# Editing a nanobody against a copper-binding protein

The target is a plastocyanin/azurin family copper-binding protein from Aliamphritea.

Target sequence: MPGKTELSKQVVNNQLPDISRRNWLFRVMQLGGALALPVPLVSLAAQQYKVSIQSFAFVPAQLKVAPGDQITWFNEDIVPHTATAKDHSWDTGIIEPGQQVTVQIPAGAGAEYYCLYHPMMLGSIS

Starting nanobody, numbered sequentially along the chain: QVQLAESGGGLVQPGGSLRLSCSASGGFSGIYLMGWYRQAPGKQRELVASINALVEGHTNYADSVKGRFTISRDNVEKRVYLEMNNLKPEDTAVYYCNARANGVSYWGQGTQVTVSS

This is the structural model for those sequences.
């Protein structure tokens, strides 16, 4: 059982008693004391990217991402938009003015996307 | 909450035609994409055709059905159709209507299409 001893919470006393906790390791609720880790299990976090929608355009219009990355579209126009893959494998749904939507890009997702309201608004991911 | 009902499935000989229909109760409000998916026994559900539900003119088709199937939408009757022509045994599957609204997919219960001599 990973203790929660409470350690009574606090950092202040910062002792090293829990080295015996084996192992659970990449517990991100990681302790406040940054001890030297002999072998950190560094989980590569998904990257997060941002695309602005302004003046009926995706900015940037082209974006390189990896499977599992997240993209957030911010609608800075005064009309609704979507970002929808041309093969319809993913989409943001309707993004109202001033709102944002985040999508995690699935493996094998379509590379080109467009706005369902404005089909000449084009973007791509690679 | 969108509820979908499919109809028009059945048994047909190779080379035949069927027309599937999907109605949405609760109306089309908020729906931005509609489509048809199918699932054959032992296989994963796959996209067959989809249509932009916000403006006219944009459809997508699986390569295996291009030229044979046509998706269309009737805003007056609040329906989406799939015209299936030149049907082949490999088109045999349960066909599901799908609608997307507010980032969520809604599914019908499915209609069976069987293509056999």
């Amino acid at each position: 059982m990973p203790g929660k001893t409470e350690l009574s919470k606090q950092v202040v006393n910062n002792q090293l008693p829990d080295i015996s906790r084996r192992n659970w390791l990449f517990r991100v609720m990681q302790l406040g004391g940054a001890l030297a880790l002999p072998v950190p299990l560094v989980s590569l976090a998904a990257q997060q990217y941002k695309v602005s929608i302004q003046s009926f355009a995706f900015v940037p219009a082209q974006l390189k991402v990896a499977p599992g990355d997240q993209i957030t579209w911010f609608n800075e126009d005064i009309v609704p938009h979507t970002a929808t893959a041309k093969d319809h494998s993913w989409d943001t749904g309707i993004i109202e003015p001033g709102q944002q939507v985040t999508v995690q890009i699935p493996a094998g997702a379509g590379a080109e996307y467009y706005c369902l309201y404005h089909p000449m608004m084009l973007g791509s991911i690679s | 909450q969108v509820q979908l009902a499919e109809s028009g499935g059945g048994l047909v000989q190779p080379g035949g035609s069927l027309r599937l229909s999907c109605s949405a109760s609760g109306g089309f409000s908020g729906i931005y994409l509609m489509g048809w998916y199918r699932q054959a026994p032992g296989k994963q559900r796959e996209l067959v055709a989809s249509i932009n539900a916000l403006v006219e003119g944009h459809t997508n088709y699986a390569d295996s059905v291009k030229g044979r199937f046509t998706i269309s939408r009737d805003n007056v009757e609040k329906r989406v159709y799939l015209e299936m022509n030149n049907l082949k045994p490999e088109d045999t599957a349960v066909y599901y209507c799908n609608a997307r609204a507010n980032g969520v997919s809604y599914w019908g219960q499915g209609t069976q299409v069987t293509v056999s001599s």

All structures and changes in binding described here come from computation, not from measurement.

## Step 1: Leu33 to Gln

The starting nanobody is the first template. Its Leu33, in CDR1, rests against the target's His88 and Leu116, and this step changes it to Gln.

Predicted affinity is far lower, and the template stays as it is. The variant cannot be placed on the target with confidence. Gln is similar in size to Leu, so the likely trouble is a polar amide where a hydrocarbon surface met the target's Leu116.

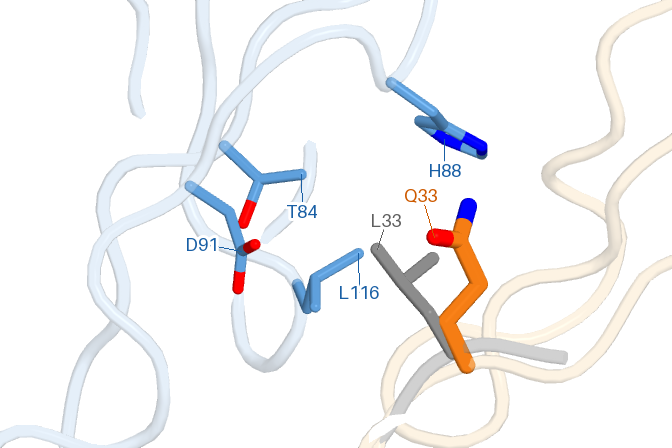
Leu33 to Gln, overlaid on the template's pose, with the old side chain in gray, the new one in orange and the target's Thr84, His88, Asp91 and Leu116 in blue. Throughout, dashed lines are the polar contacts of just the one model drawn; the text follows the consensus of the predictions, so the two can differ.

## Step 2: Tyr32 to Trp

Next door in CDR1, Tyr32 hydrogen-bonds to the target's Asp91 and lies against Asp91, Gly93, Ile94 and Leu116. The edit swaps it for Trp.

The calculation strongly disfavors the swap, which is dropped. No reliable binding position emerges. Trp is still aromatic, but it is bulkier and has its hydrogen-bond donor in a different place, so it probably cannot reproduce the fit of Tyr.

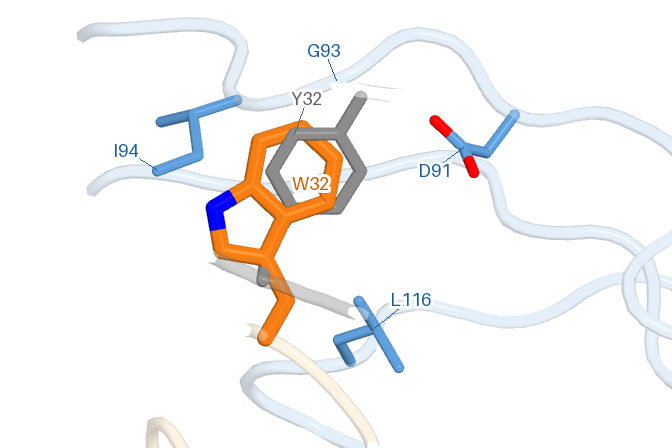
Tyr32 to Trp beside the target's Asp91, Gly93, Ile94 and Leu116.

## Step 3: Val55 to Ile

Val55 sits in CDR2, touching Tyr117 and Pro119 on a target loop. Changing it to Ile adds one carbon.

This variant is expected to be a stronger binder and becomes the template. Ile55 contacts Pro119, though no longer Tyr117. Elsewhere, the binder's Leu47 meets the target's Asp87, its Asn60 hydrogen-bonds to the backbone of target Lys86, and its Arg100 reaches target His88. The gain may come from a small resettling across the interface more than from the added carbon itself.

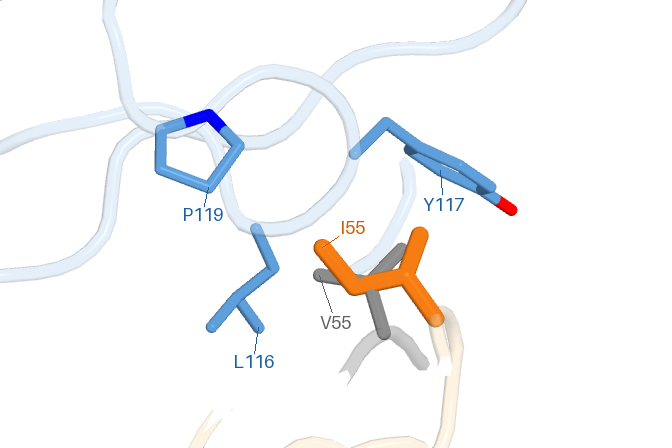
Val55 to Ile near the target's Leu116, Tyr117 and Pro119.

## Step 4: Tyr32 to Asn, Leu54 to Met, Ile55 to Phe

Tyr32, the partner of the target's Asp91, becomes Asn. In CDR2, Leu54, which leans on the target's Leu116 and Tyr117, becomes Met, and Ile55, against target Pro119, becomes Phe.

The result is expected to be a much weaker binder, and none of the edits is kept. Its position on the target is uncertain. Losing the broad Tyr ring is a plausible cause, but the two CDR2 edits could contribute too.

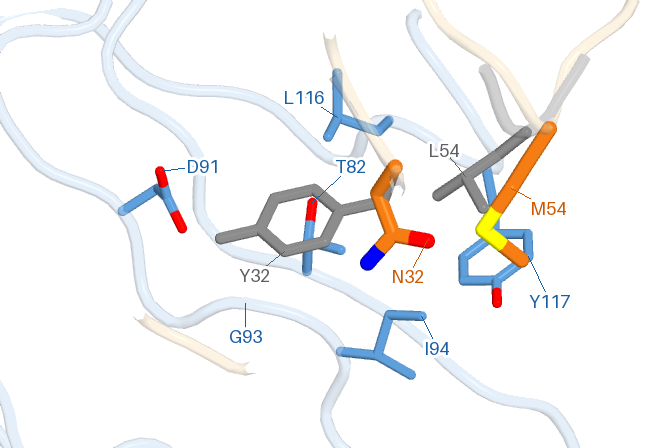
Tyr32 to Asn and Leu54 to Met, overlaid on the template's pose, with target residues including Asp91, Ile94, Leu116 and Tyr117.

## Step 5: Tyr32 to Phe

This edit keeps the ring of Tyr32, which covers the target's Gly93, Ile94 and Leu116, and removes the hydroxyl that can hydrogen-bond to target Asp91.

Predicted affinity drops sharply, so Tyr stays. The calculation finds no dependable arrangement for the complex. Since only the hydroxyl differs, the hydrogen bond to Asp91 appears to be central to what this position contributes.

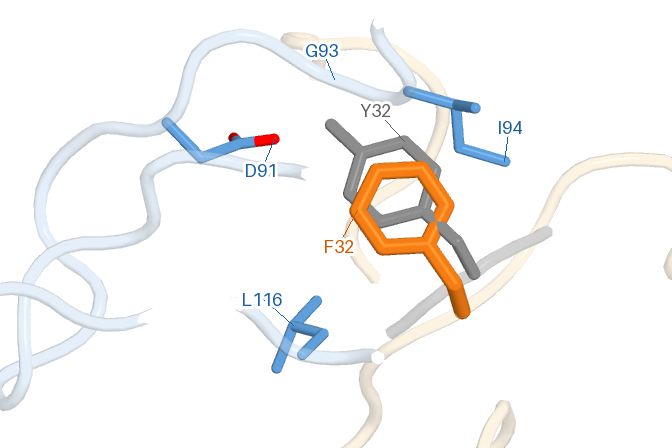
Tyr32 to Phe among the target's Asp91, Gly93, Ile94 and Leu116.

## Step 6: Ser50 to Gln

Ser50, in CDR2, hydrogen-bonds to the target's His88. Its replacement, Gln, is also polar but longer.

The calculation favors Gln, and the edit joins the template. Gln50 keeps the bond to His88, while the binder's Leu33, Leu47 and Asn60 lose their contacts with the target's His88, Asp87 and Lys86, respectively. A longer side chain may make the bond at a more comfortable spacing, though the contacts alone do not explain the gain.

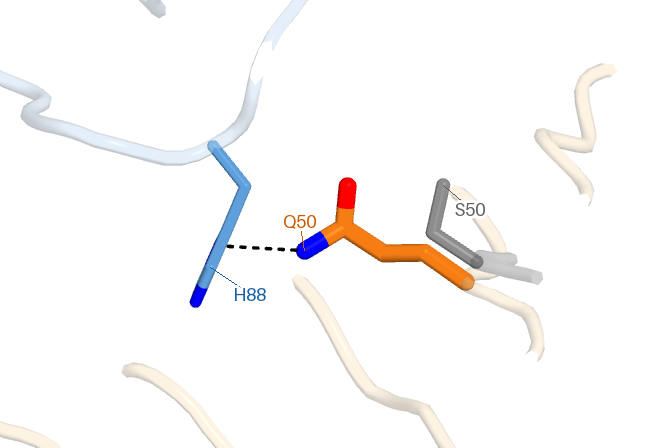
Ser50 to Gln next to the target's His88.

## Step 7: Tyr32 to Ser, Leu54 to Pro, Arg100 to Phe

Tyr32, bonded to the target's Asp91, becomes Ser. Leu54, now touching the target's Ile94 as well as Leu116 and Tyr117, becomes Pro. Arg100 in CDR3, which forms a salt bridge with Asp91, becomes Phe.

Together the edits give a far lower predicted affinity and are set aside. The nanobody shifts on the target. Ser32 still bonds to Asp91 and touches Gly93 but misses Ile94 and Leu116, and Pro54 also loses Leu116. Phe100 lies against the target's Ser89, Trp90 and Asp91 with no charge to offer.

The binder's Asn52 loses its hydrogen bond to the Leu116 backbone, and its Ile55 and His58 leave target Pro119. A hydrogen bond from position 32 seems insufficient when so much around it is lost.

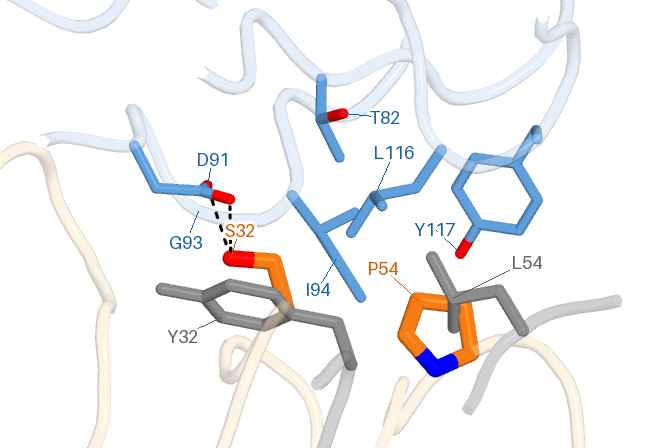
Tyr32 to Ser and Leu54 to Pro, with target residues including Asp91, Gly93, Ile94, Leu116 and Tyr117.

## Step 8: Gln50 to Asn

Gln50 hydrogen-bonds to the target's His88. Asn offers the same amide on a chain one carbon shorter.

Predicted affinity is lower, and the template keeps Gln. Asn50 both bonds to His88 and presses against it, and the binder's Leu33 touches His88 again. Ser, Asn and Gln can all make the hydrogen bond, so the preference for Gln may be a matter of reach. More contact with His88 does not by itself appear to help.

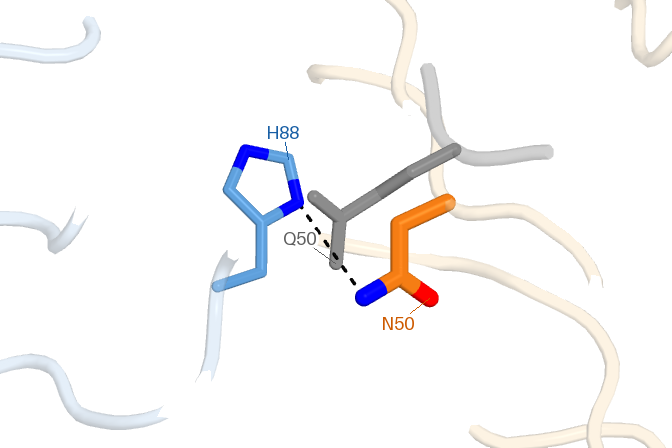
Gln50 to Asn alongside the target's His88.

## Step 9: Gly30 to Phe, Tyr32 to Thr, Gly103 to Val

Gly30 in CDR1, which just grazes the target's Ile94, becomes Phe. Gly103 in CDR3, in faint contact with target Asp91, becomes Val. Tyr32, which touches both of those target residues, becomes Thr.

This combination is strongly disfavored by the calculation and goes no further. No trustworthy model of the complex results. The loss of Tyr32 could be enough to account for that, although replacing glycines may also strain the loops.

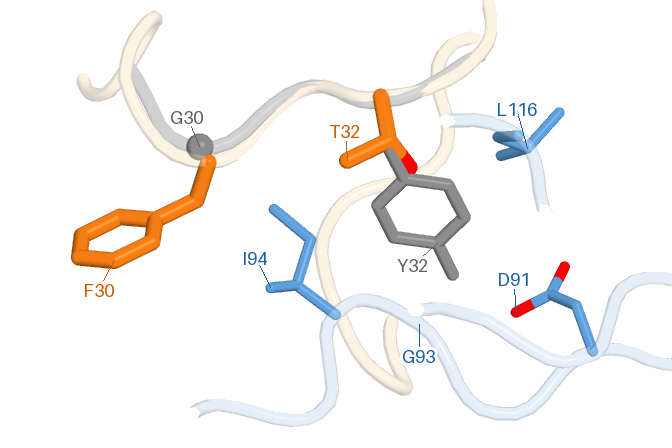
Tyr32 to Thr and Gly30 to Phe, overlaid on the template's pose, with the target's Asp91, Gly93, Ile94 and Leu116.

## Step 10: Asn52 to Ile, Ile55 to Val, Arg100 to Asn

Asn52 in CDR2, which touches the target's Leu116 and hydrogen-bonds to its backbone, becomes Ile. Ile55, now against the target's Tyr117 and Pro119, returns to Val. Arg100, paired with target Asp91, becomes Asn.

The variant is expected to bind much more weakly, leaving the template unchanged. Where it would sit is unclear. An Ile side chain cannot hydrogen-bond and Asn cannot form a salt bridge, so those edits are likelier causes than Val55, which the starting design accommodates.

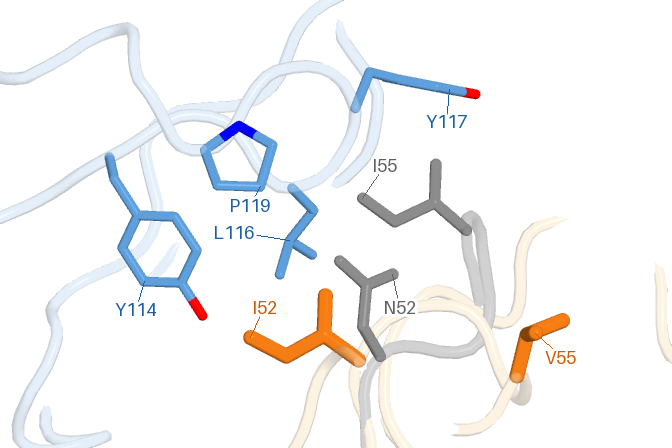
Asn52 to Ile and Ile55 to Val, overlaid on the template's pose, with the target's Tyr114, Leu116, Tyr117 and Pro119.

## Step 11: Asn102 to Ser

Asn102, in CDR3, has no consistent contact with the target. The edit shortens it to Ser.

Predicted affinity falls, and Asn is retained. Ser102 does not engage the target either, and the only new contact is between the binder's Leu33 and the target's His88. The contacts do not explain the loss, though an effect on the shape of CDR3 is possible.

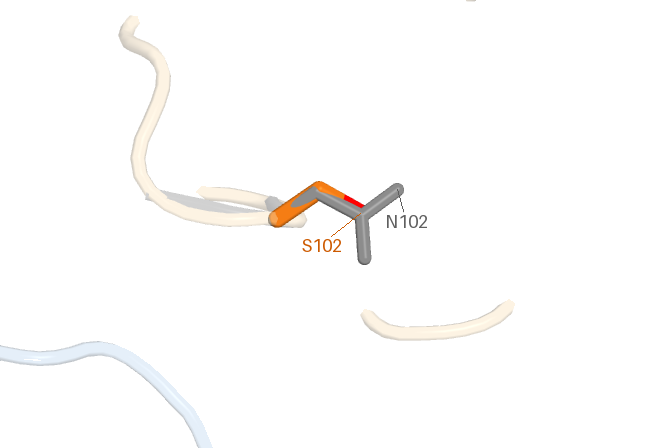
Asn102 to Ser, with the template overlaid on the new pose and no target residue near enough to draw.

## Step 12: Leu33 to Tyr, Gln50 to Ser, Leu54 to His

Leu33, against the target's Leu116, becomes Tyr. Gln50, bonded to target His88, reverts to Ser. Leu54, which meets the target's Ile94, Leu116 and Tyr117, becomes His.

The calculation ranks this set far below the template, and it is discarded. The nanobody finds no convincing placement. Both leucines give way to rings with polar groups, which may suit this largely hydrophobic patch poorly, and the gain from step 6 is undone as well.

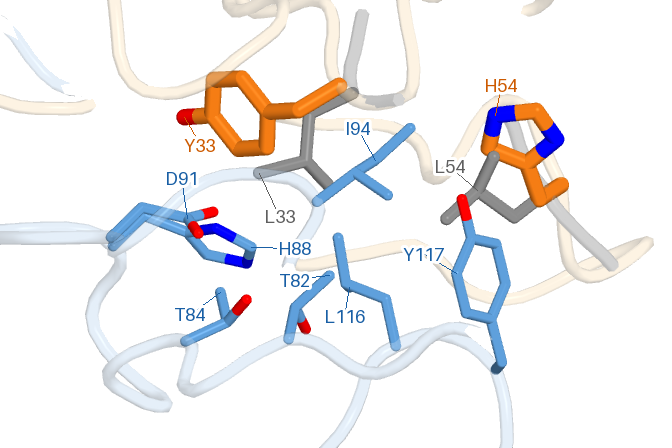
Leu54 to His and Leu33 to Tyr, with target residues including His88, Ile94, Leu116 and Tyr117.

## Step 13: Tyr32 to Arg, Leu54 to Thr, Ile55 to Lys

Tyr32, spanning the target's Asp91, Gly93, Ile94 and Leu116, becomes Arg. Leu54 and Ile55, which between them cover the target's Ile94, Leu116, Tyr117 and Pro119, become Thr and Lys.

A much weaker binder is predicted, so the template stands. The modelled complex is too uncertain to read contacts from. Arg could in principle pair with Asp91, but the edits together probably put too much charge and polarity against nonpolar side chains.

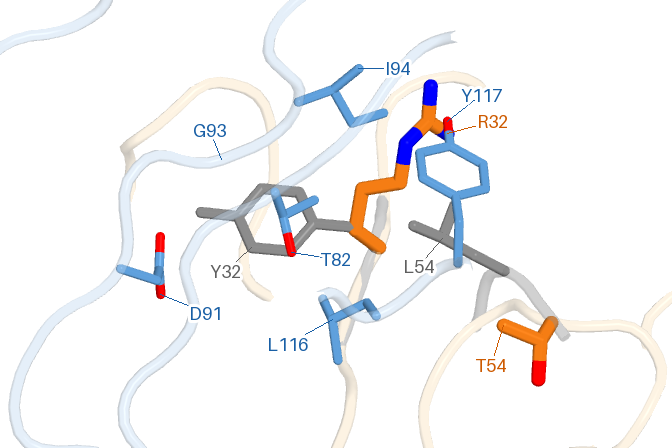
Tyr32 to Arg and Leu54 to Thr, overlaid on the template's pose, with target residues including Asp91, Ile94, Leu116 and Tyr117.

## Step 14: Gly30 to Arg, Ile55 to Val, His58 to Asp

Gly30, at the edge of the target's Ile94, becomes Arg. Ile55, on the target's Tyr117 and Pro119, becomes Val. His58 in CDR2, also touching Pro119, becomes Asp.

Predicted affinity is higher, and all three edits enter the template. Arg30 lies against Ile94, presumably using the hydrocarbon part of its side chain, and Val55 keeps the contacts that Ile had. Asp58 leaves Pro119 to touch and hydrogen-bond to Tyr114, on a strand of the target. A carboxylate is a good partner for a Tyr hydroxyl, but this step cannot show which edit supplies the gain.

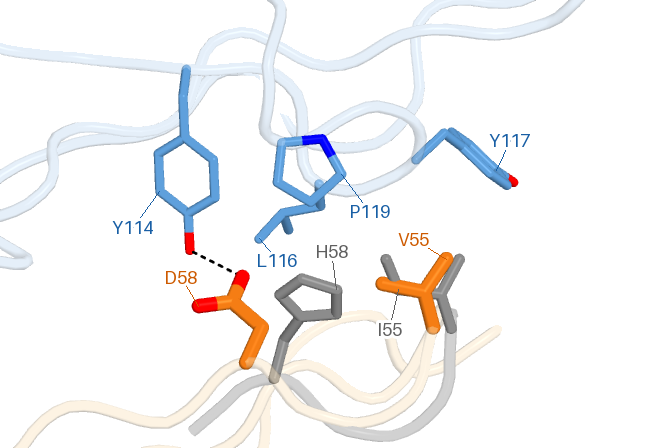
Ile55 to Val and His58 to Asp beside the target's Tyr114, Leu116, Tyr117 and Pro119.

## Step 15: Asp58 to Leu

Asp58, hydrogen-bonded to the target's Tyr114, changes to Leu, which is similar in shape but nonpolar.

Leu is disfavored by the calculation, and Asp remains. Leu58 still touches Tyr114 but cannot bond to it, and the binder's Val55 loses contact with target Pro119. This suggests that Asp58 offers something that packing alone does not replace.

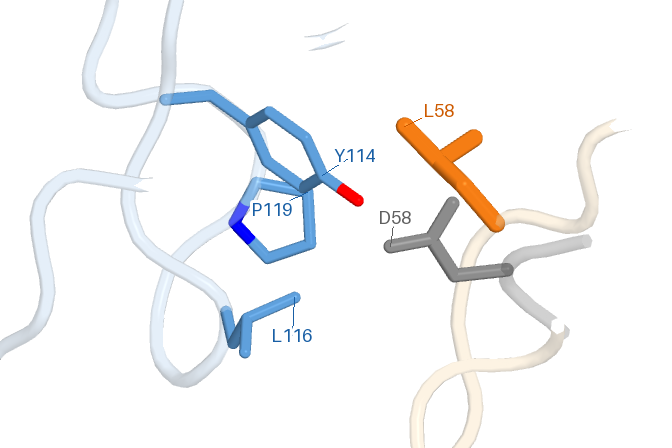
Asp58 to Leu near the target's Tyr114, Leu116 and Pro119.

## Step 16: Gln50 to Ser, Ala53 to Phe, Asp58 to Asn

Gln50, which in the current template only brushes the target's His88, becomes Ser. Ala53 in CDR2, with no regular target contact, becomes Phe. Asp58, the partner of target Tyr114, becomes Asn.

Predicted affinity is much lower, and the edits are not carried forward. Yet Ser50 bonds to His88, Asn58 bonds to Tyr114 and touches target Pro119, and the binder's Leu33 regains His88. Phe53 makes no lasting contact. These contacts do not account for the drop, which could reflect the lost charge at 58, the shorter side chain at 50 or the bulk at 53.

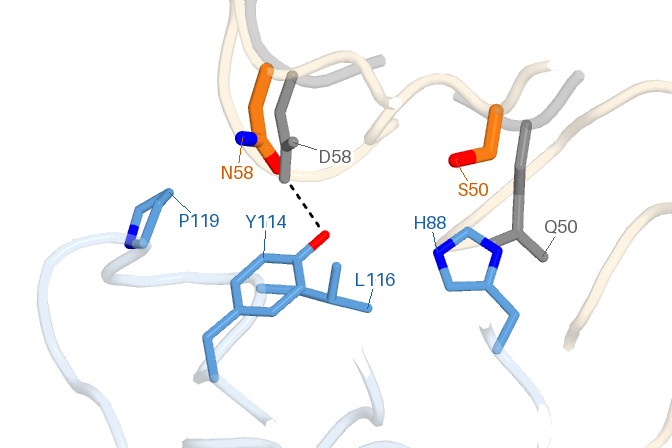
Asp58 to Asn and Gln50 to Ser, with the target's His88, Tyr114, Leu116 and Pro119.

## Step 17: Asn52 to Val, Asp58 to Leu, Gly103 to Tyr

Asn52, bonded to the backbone of the target's Leu116, becomes Val. Asp58, bonded to target Tyr114, becomes Leu. Gly103, only lightly touching target Asp91, becomes Tyr.

This variant is expected to be a far weaker binder and does not replace the template. It has no well-defined place on the target. Leu58 alone cost less in step 15, so losing the Asn52 hydrogen bond, crowding the Asp91 region with Tyr103, or both probably add to the damage.

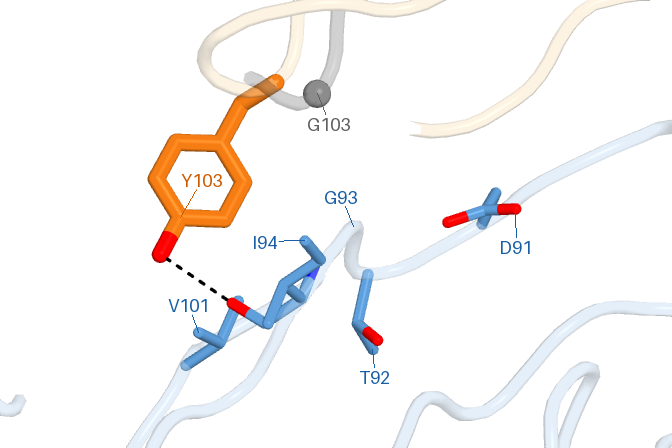
Gly103 to Tyr near the target's Asp91, Thr92, Gly93, Ile94 and Val101.

## The resulting design

The best design overall is the template from step 14: QVQLAESGGGLVQPGGSLRLSCSASGGFSRIYLMGWYRQAPGKQRELVAQINALVEGDTNYADSVKGRFTISRDNVEKRVYLEMNNLKPEDTAVYYCNARANGVSYWGQGTQVTVSS

It differs from the start by Gly30 to Arg, Ser50 to Gln and His58 to Asp, with position 55 back at Val. Its predicted affinity is far higher than that of the starting nanobody, and its interface is modelled with confidence.

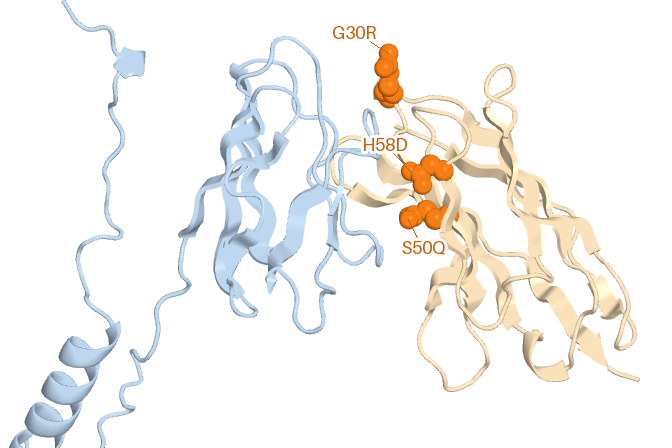
The whole final complex, with the target in pale blue, the binder in pale orange and the side chains that differ from the start as orange spheres.

## What this target wants from a binder

The predictions most clearly favor Tyr at binder position 32, with a hydroxyl for the target's Asp91 and a ring across Gly93, Ile94 and Leu116. Even Phe and Trp are strongly disfavored. Arg100 adds a salt bridge to the same Asp91, and Asn52 bonds to the Leu116 backbone. Both look worth keeping, although they were changed only alongside other residues.

Over the target's Leu116, Tyr117 and Pro119, the calculation favors aliphatic side chains on the binder: Leu at 33 and 54, and Val or Ile at 55. At 58 it prefers Asp, bonded to target Tyr114, over Leu. At 50, near target His88, it prefers Gln to Ser or Asn, even though that contact is faint in the final model. Arg30 rests on target Ile94 in the best design, but its own contribution is untested.

The predictions argue against putting polar or charged side chains on the hydrophobic patch, and against trading the binder's hydrogen-bonding residues for nonpolar ones. They also advise care with residues that seem idle, since shortening the binder's Asn102 lowers predicted affinity without any steady target contact at that position.